# A nanobody against a bacterial DUF4325 protein

The target is a bacterial DUF4325 domain-containing protein, or possibly one domain of it. The site considered here spans several helices and an extended stretch near the C-terminus, mixing aliphatic side chains with polar amides.

Target sequence: MNTIIISQFSNEAASKTKGLILREHIEKFLSANEECITVDFKGITRFASPFFNNSFSALALIYGFSVIRSIHLINIDEVGRMTYETSLSNAEMVSDHPEQINQINQIIENTPKKVML

Starting nanobody (VHH) sequence: QWQLVESGGGLVQAGGSLRLSCTASGFNDDIDLMGWYRQTAGNEREWVAFILFGVLALYADSVKGRFTISRDNAKNTVYLQMNSLKPEDTAVYYCATIIFIGGNIRDYYSYWGQGTPVTVSS

All structures and binding effects described here come from computation, not measurement. Residues are numbered sequentially along each chain, not by an antibody scheme. Mutations are always in the binder, and each variant is compared with the template, the best design up to that point. The starting nanobody has no reliably modelled position on the target.

## 1. Leu56 to Ile and Gly103 to His

With Leu56 to Ile in CDR2 and Gly103 to His in CDR3, the predicted affinity falls. Neither design docks convincingly, so contacts cannot explain the loss or assign it to either mutation.

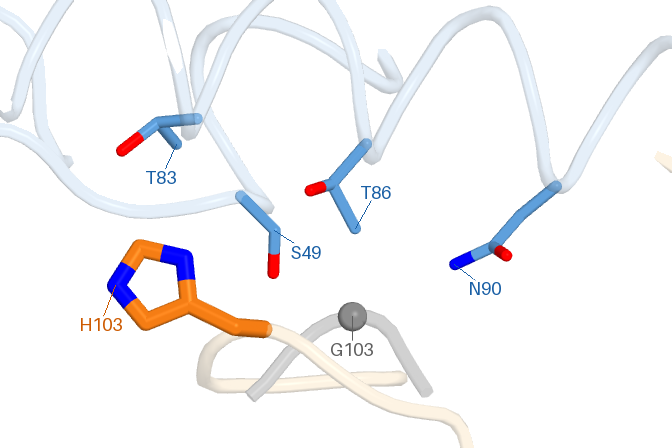
Gly103 to His, with the old residue gray, the new orange, and target Ser49, Thr83, Thr86 and Asn90 blue. These views use one predicted model apiece and draw its polar contacts as dashes; the description keeps to bonds found in a majority of the models.

## 2. Leu33 to Thr

I'd call Leu33 to Thr a loser for predicted binding. This CDR1 side chain becomes smaller and more polar, but with both placements uncertain, the cause remains open.

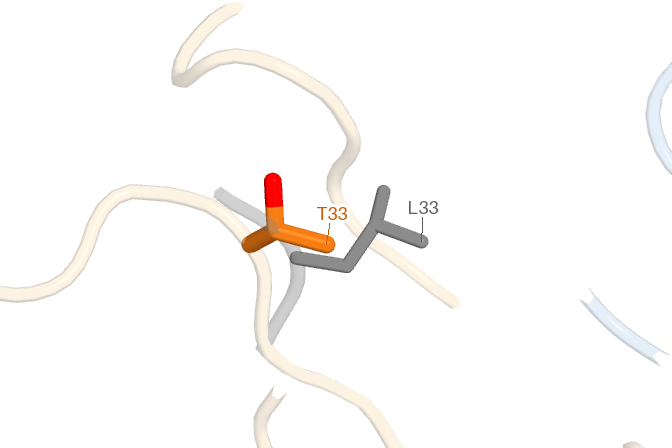
Leu33 to Thr, with the old binder laid onto the new pose and no target residue near enough to draw.

## 3. Leu52 to Phe

The Leu52 to Phe variant shows poorer predicted binding. A rigid ring may fit this CDR2 position less well than leucine, though there is no dependable complex to confirm it.

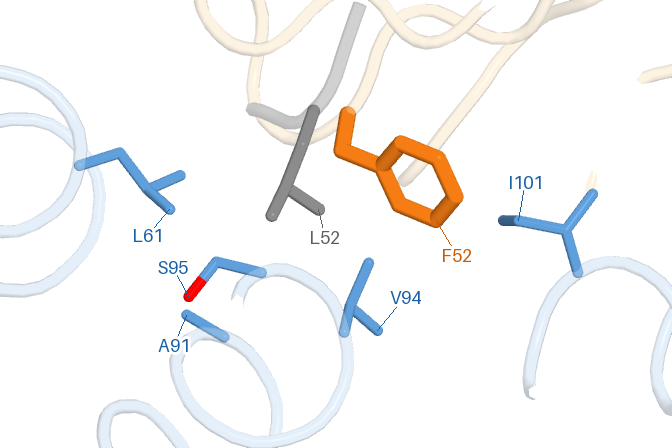
Leu52 to Phe, with target Leu61, Ala91, Val94, Ser95 and Ile101.

## 4. Arg106 to Gly

Arg106 to Gly leaves the binder's modelled hold tighter. The nanobody now takes a defined position, with the backbone of Gly106 in CDR3 hydrogen-bonded to target Asn90. Removing a long, charged side chain may let the loop approach the helix. This variant becomes the template.

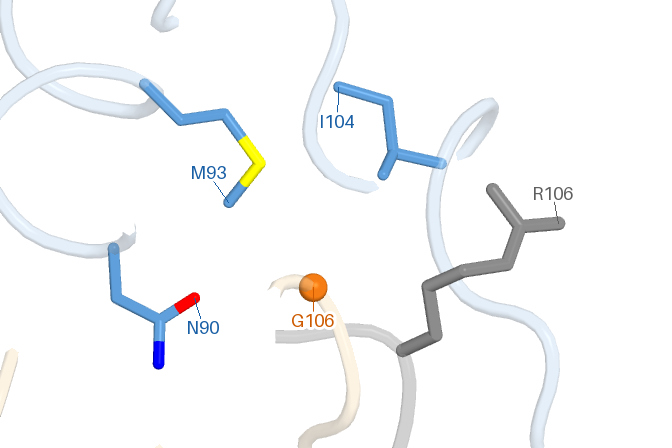
Arg106 to Gly, with target Asn90, Met93 and Ile104.

## 5. Val55 to Glu

With Val55 to Glu, the computed affinity falls steeply. Val55 in CDR2 rests against target Ala58, Leu61 and Ile62, whereas the variant has no clear binding mode. This nonpolar patch probably cannot compensate a carboxylate for the water it must shed.

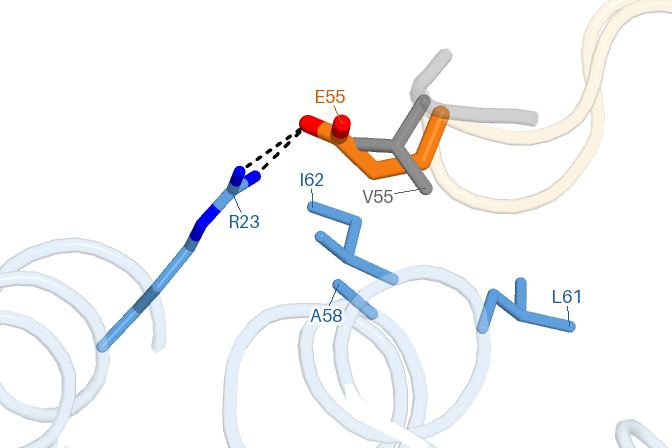
Val55 to Glu, with target Arg23, Ala58, Leu61 and Ile62.

## 6. Asp30 to Ile

Asp30 to Ile is a heavy loser for predicted binding. Asp30 in CDR1 only grazes target Pro50, yet the docking becomes uncertain without it. So light a contact explains little, although attraction to nearby target Lys16 may contribute.

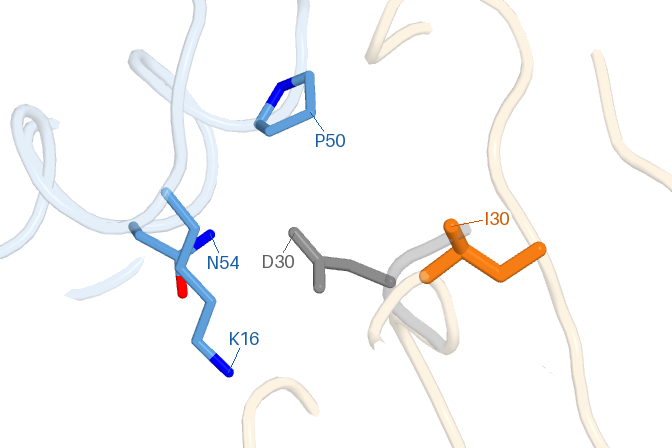
Asp30 to Ile, overlaid on the template's pose, with target Lys16, Pro50 and Asn54.

## 7. Tyr111 to Met

The Tyr111 to Met variant shows much poorer modelled binding. Tyr111 merely brushes target Asn110, which does not account for the variant's lack of a settled placement. The ring may help support the shape of CDR3.

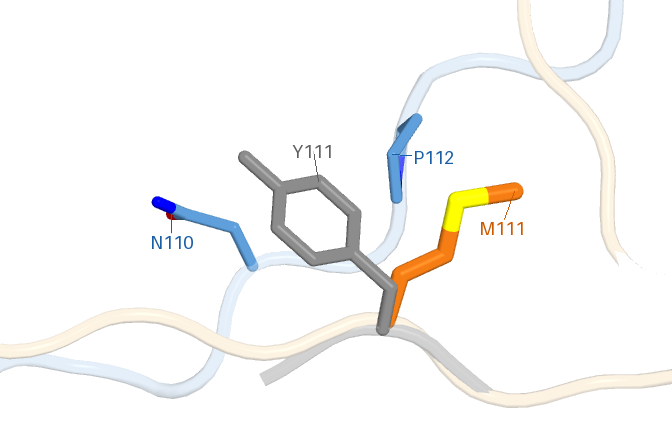
Tyr111 to Met, overlaid on the template's pose, with target Asn110 and Pro112.

## 8. Tyr109 to Glu

Tyr109 to Glu leaves the predicted hold far looser. The CDR3 tyrosine lies against target Asn110, and no reliable complex emerges with glutamate. Lost packing could be responsible, as could a negative charge near the stretch bearing the target's own Glu109.

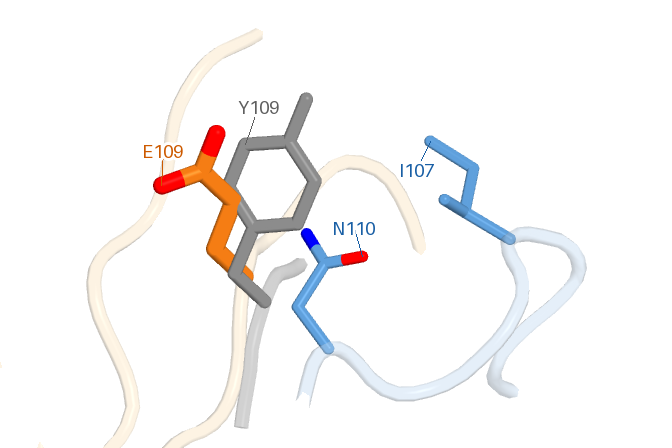
Tyr109 to Glu, overlaid on the template's pose, with target Ile107 and Asn110.

## 9. Ile101 to Ser

With Ile101 to Ser, the predicted affinity rises. Neither residue contacts the target consistently, so the effect of this CDR3 mutation seems indirect. The binder shifts, and its Tyr108 gains packing against target Ile104 and Gln106 and a main-chain hydrogen bond with Ile107. Meanwhile, binder Leu33 and Leu58 leave target Val94. Ser101 is carried forward.

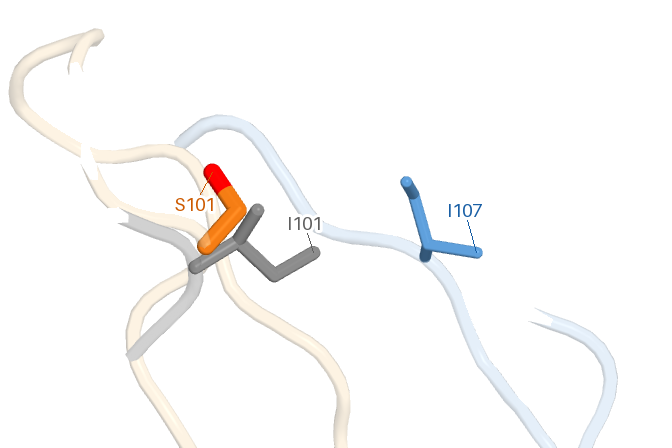
Ile101 to Ser, with target Ile107.

## 10. Ile105 to Val and Tyr109 to Lys

I'd call Ile105 to Val with Tyr109 to Lys a winner for predicted binding. The shorter Val105 retains target Thr86 and Ser89 but gives up Met93. Lys109 lies against target Ile108, where tyrosine had met Ile107.

Position 109 evidently does not require a ring in this setting, which suggests that glutamate's charge was the earlier problem. Neither mutation can be credited alone, and both enter the template.

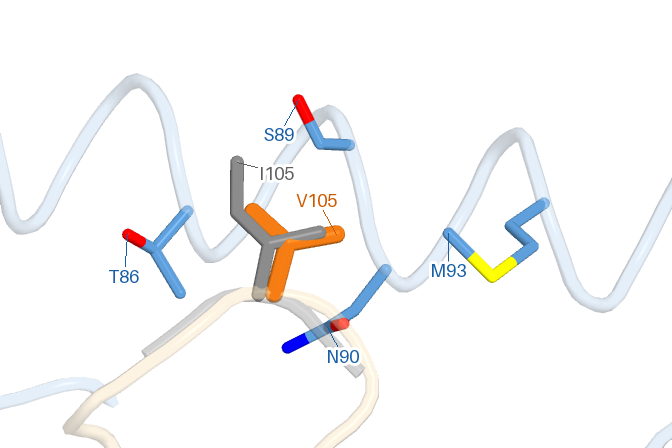
Ile105 to Val, with target Thr86, Ser89, Asn90 and Met93.

## 11. Phe100 to Trp

The Phe100 to Trp variant shows much poorer computed binding. Either CDR3 ring meets target Asn90 and Val94, so the differences lie elsewhere. Binder Phe50 gains target Pro98, but binder Val55 leaves target Ala58, and binder Tyr108 loses its packing on target Asn105 and its hydrogen bond to the target's Ile101 backbone. The larger indole appears to fit at the expense of other contacts.

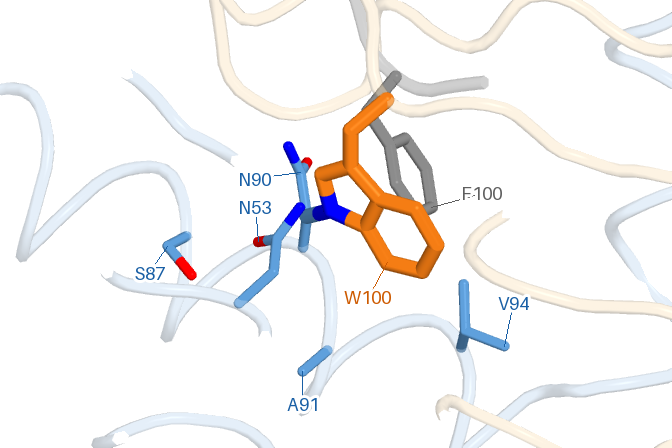
Phe100 to Trp, with target Asn53, Ser87, Asn90, Ala91 and Val94.

## 12. Tyr108 to Trp

Tyr108 to Trp leaves the modelled hold far tighter. Tyrosine at this CDR3 position engages target Ile101 and Ile104 through Ile107 by packing and hydrogen bonds. Tryptophan instead settles against target Asn90, Met93, Val94 and Ile104. Its broad face plausibly buries enough nonpolar surface to outweigh the lost bonds.

As the binder shifts, its framework Trp2 gains target Ile108 and Glu109, and its Asp30 packs against target Pro50. Binder Val105 leaves target Thr86 and Ser89, and binder Gly106 loses its bond to target Asn90. Trp108 joins the template.

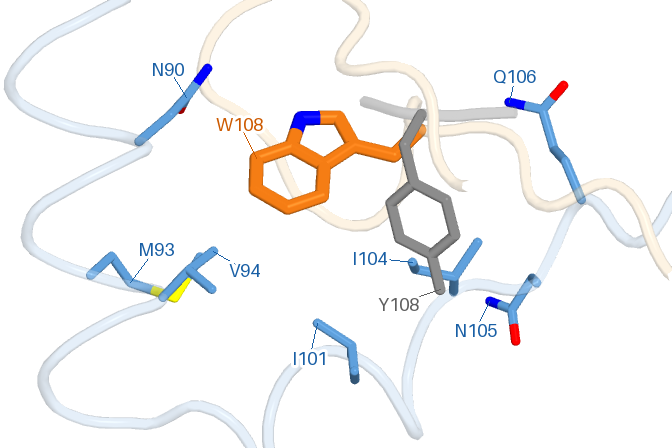
Tyr108 to Trp, with target Asn90, Met93, Val94, Ile101 and Ile104 through Gln106.

## 13. Phe100 to Trp and Gly106 to Arg

With Phe100 to Trp and Gly106 to Arg, the expected affinity falls. Trp100 keeps target Asn90 but trades Val94 for Asn53 and Ala91. Where Gly106 scarcely reaches target Gln106, Arg106 forms a main-chain hydrogen bond with target Asn105, and binder Ser110 gains target Ile104. These additions may not repay the loss of Val94, although the two mutations' effects cannot be separated here.

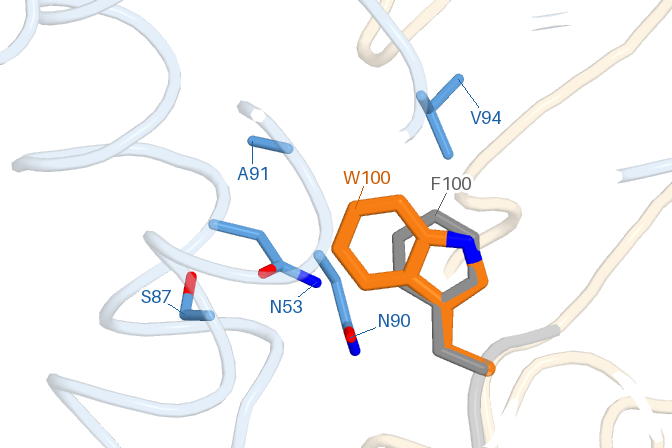
Phe100 to Trp, with target Asn53, Ser87, Asn90, Ala91 and Val94.

## 14. Leu58 to Ile and Asp107 to Tyr

Leu58 to Ile with Asp107 to Tyr is a heavy loser for modelled binding. Position 58 in CDR2 moves from target Pro98 to Ser95. Position 107 in CDR3 exchanges a backbone hydrogen bond to target Gln106 for a glancing contact with Asn90.

The shifted binder picks up contacts elsewhere, but its Trp2, Asp30 and Leu33 lose target Ile108, Pro50 and Val94, respectively. Either mutation could drive the rearrangement.

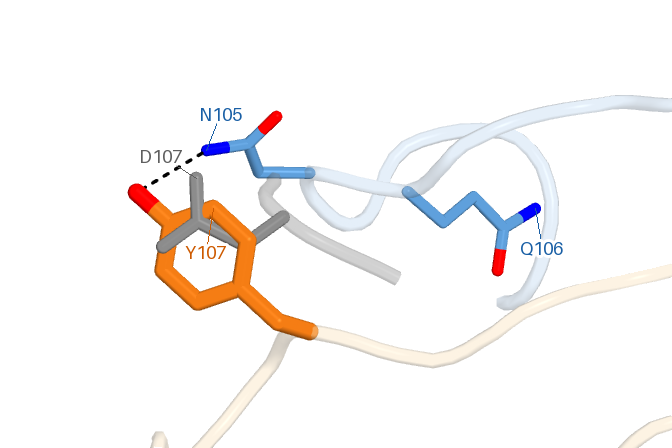
Asp107 to Tyr, with target Asn105 and Gln106.

## 15. Trp108 to Phe

The Trp108 to Phe variant shows much poorer predicted binding. Phenylalanine keeps tryptophan's partners and adds target Ile108. However, the binder moves, and despite some other gains, its Trp2 loses target Ile108, Glu109 and Asn110. Since tyrosine also fares worse here, the indole's size and shape may set an orientation that serves the wider interface.

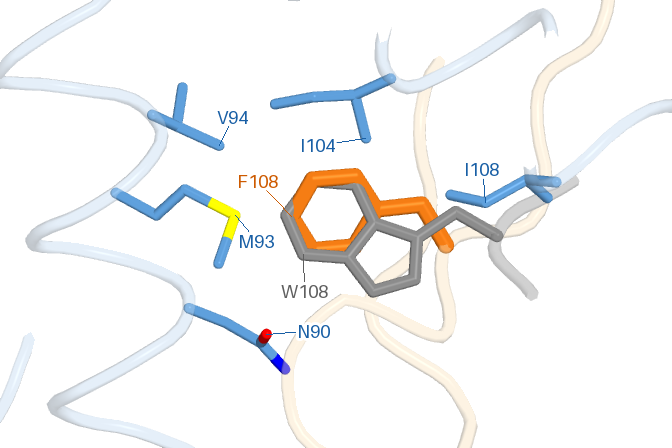
Trp108 to Phe, with target Asn90, Met93, Val94, Ile104 and Ile108.

## 16. Leu52 to Asp

Leu52 to Asp leaves the computed hold far looser. Leucine bridges target Leu61 and Val94, while aspartate yields no trustworthy placement. Burying a charge there is probably costly, and the earlier phenylalanine result hints that shape matters too.

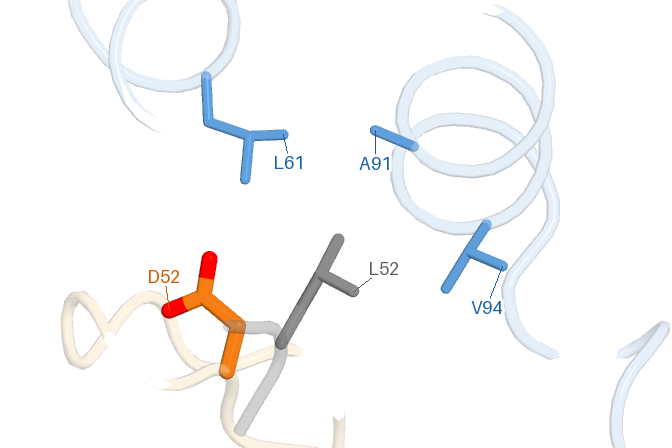
Leu52 to Asp, overlaid on the template's pose, with target Leu61, Ala91 and Val94.

## 17. Leu33 to Arg and Val105 to Ser

With Leu33 to Arg and Val105 to Ser, the predicted affinity falls sharply. In the template, Leu33 touches target Val94 and Val105 touches target Met93, but the variant cannot be placed with confidence. Both mutations put polar groups at hydrophobic contacts, and either could be responsible.

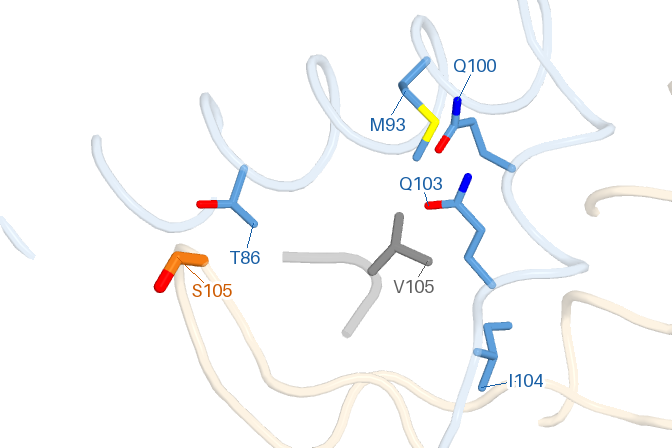
Val105 to Ser, overlaid on the template's pose, with target Thr86, Met93, Gln100, Gln103 and Ile104.

## 18. Phe100 to Tyr

I'd call Phe100 to Tyr a loser for predicted binding, by a wide margin. The ring keeps target Asn90 but loses Val94. The binder shifts, restoring the bond from its Gly106 to target Asn90, while its Trp2, Leu33 and Trp47 lose target Ile108, Val94 and Ile101, respectively. Taken with the tryptophan results, this suggests little tolerance for a larger or more polar ring.

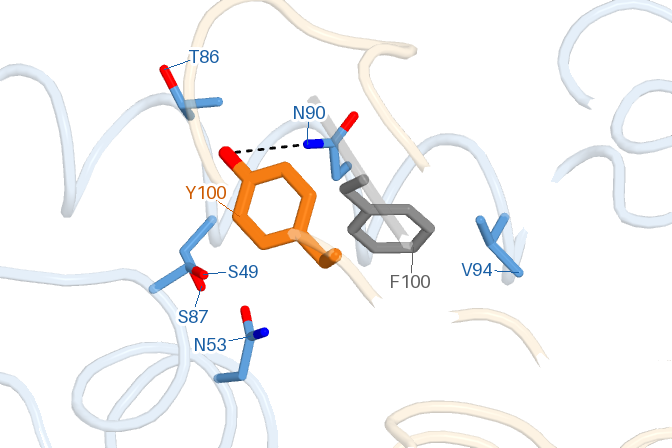
Phe100 to Tyr, with target residues including Asn53, Ser87, Asn90 and Val94.

## The resulting design

Variant 12 is the best design overall and is predicted to bind far better than the starting nanobody. It carries Ile101 to Ser, Ile105 to Val, Arg106 to Gly, Tyr108 to Trp and Tyr109 to Lys, all in CDR3.

Final sequence: QWQLVESGGGLVQAGGSLRLSCTASGFNDDIDLMGWYRQTAGNEREWVAFILFGVLALYADSVKGRFTISRDNAKNTVYLQMNSLKPEDTAVYYCATIIFSGGNVGDWKSYWGQGTPVTVSS

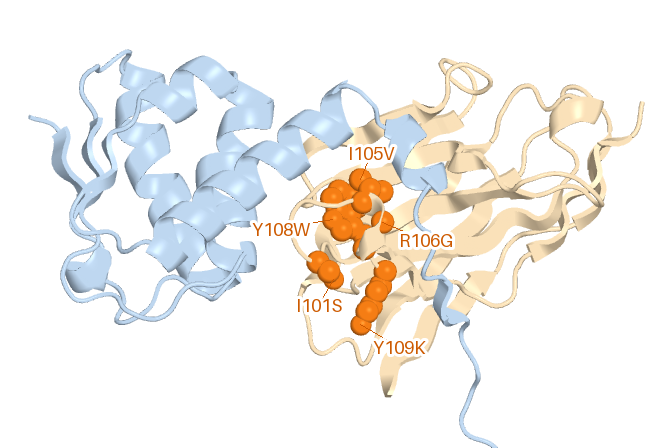
The final complex, with the target pale blue, the binder pale orange, and side chains that differ from the start as orange spheres.

## What the target wants from a binder

The predictions favor well-fitted hydrophobic cover for the target's helices. Binder Trp108 and Phe100 share target Asn90 and Val94, and the other aromatics tried do not replace them. Aliphatic binder residues complete the cover: Leu33 on target Val94, Leu52 between target Leu61 and Val94, and Val55 against target Ala58, Leu61 and Ile62.

The target's extended stretch is held by main-chain hydrogen bonds from binder Ser110 and Trp112 and by packing from Trp2, Lys109 and Tyr111. Framework Tyr37, Arg45 and Trp47 engage the region around target Ile101 and Asn102, although no variant tests them.

The models also favor small residues at binder positions 101 and 106, and retaining Asp30 and Tyr111 even when their contacts look slight. They disfavor acidic side chains at binder positions 52, 55 and 109, added bulk at 100, a smaller ring at 108, and probably polar residues at 33.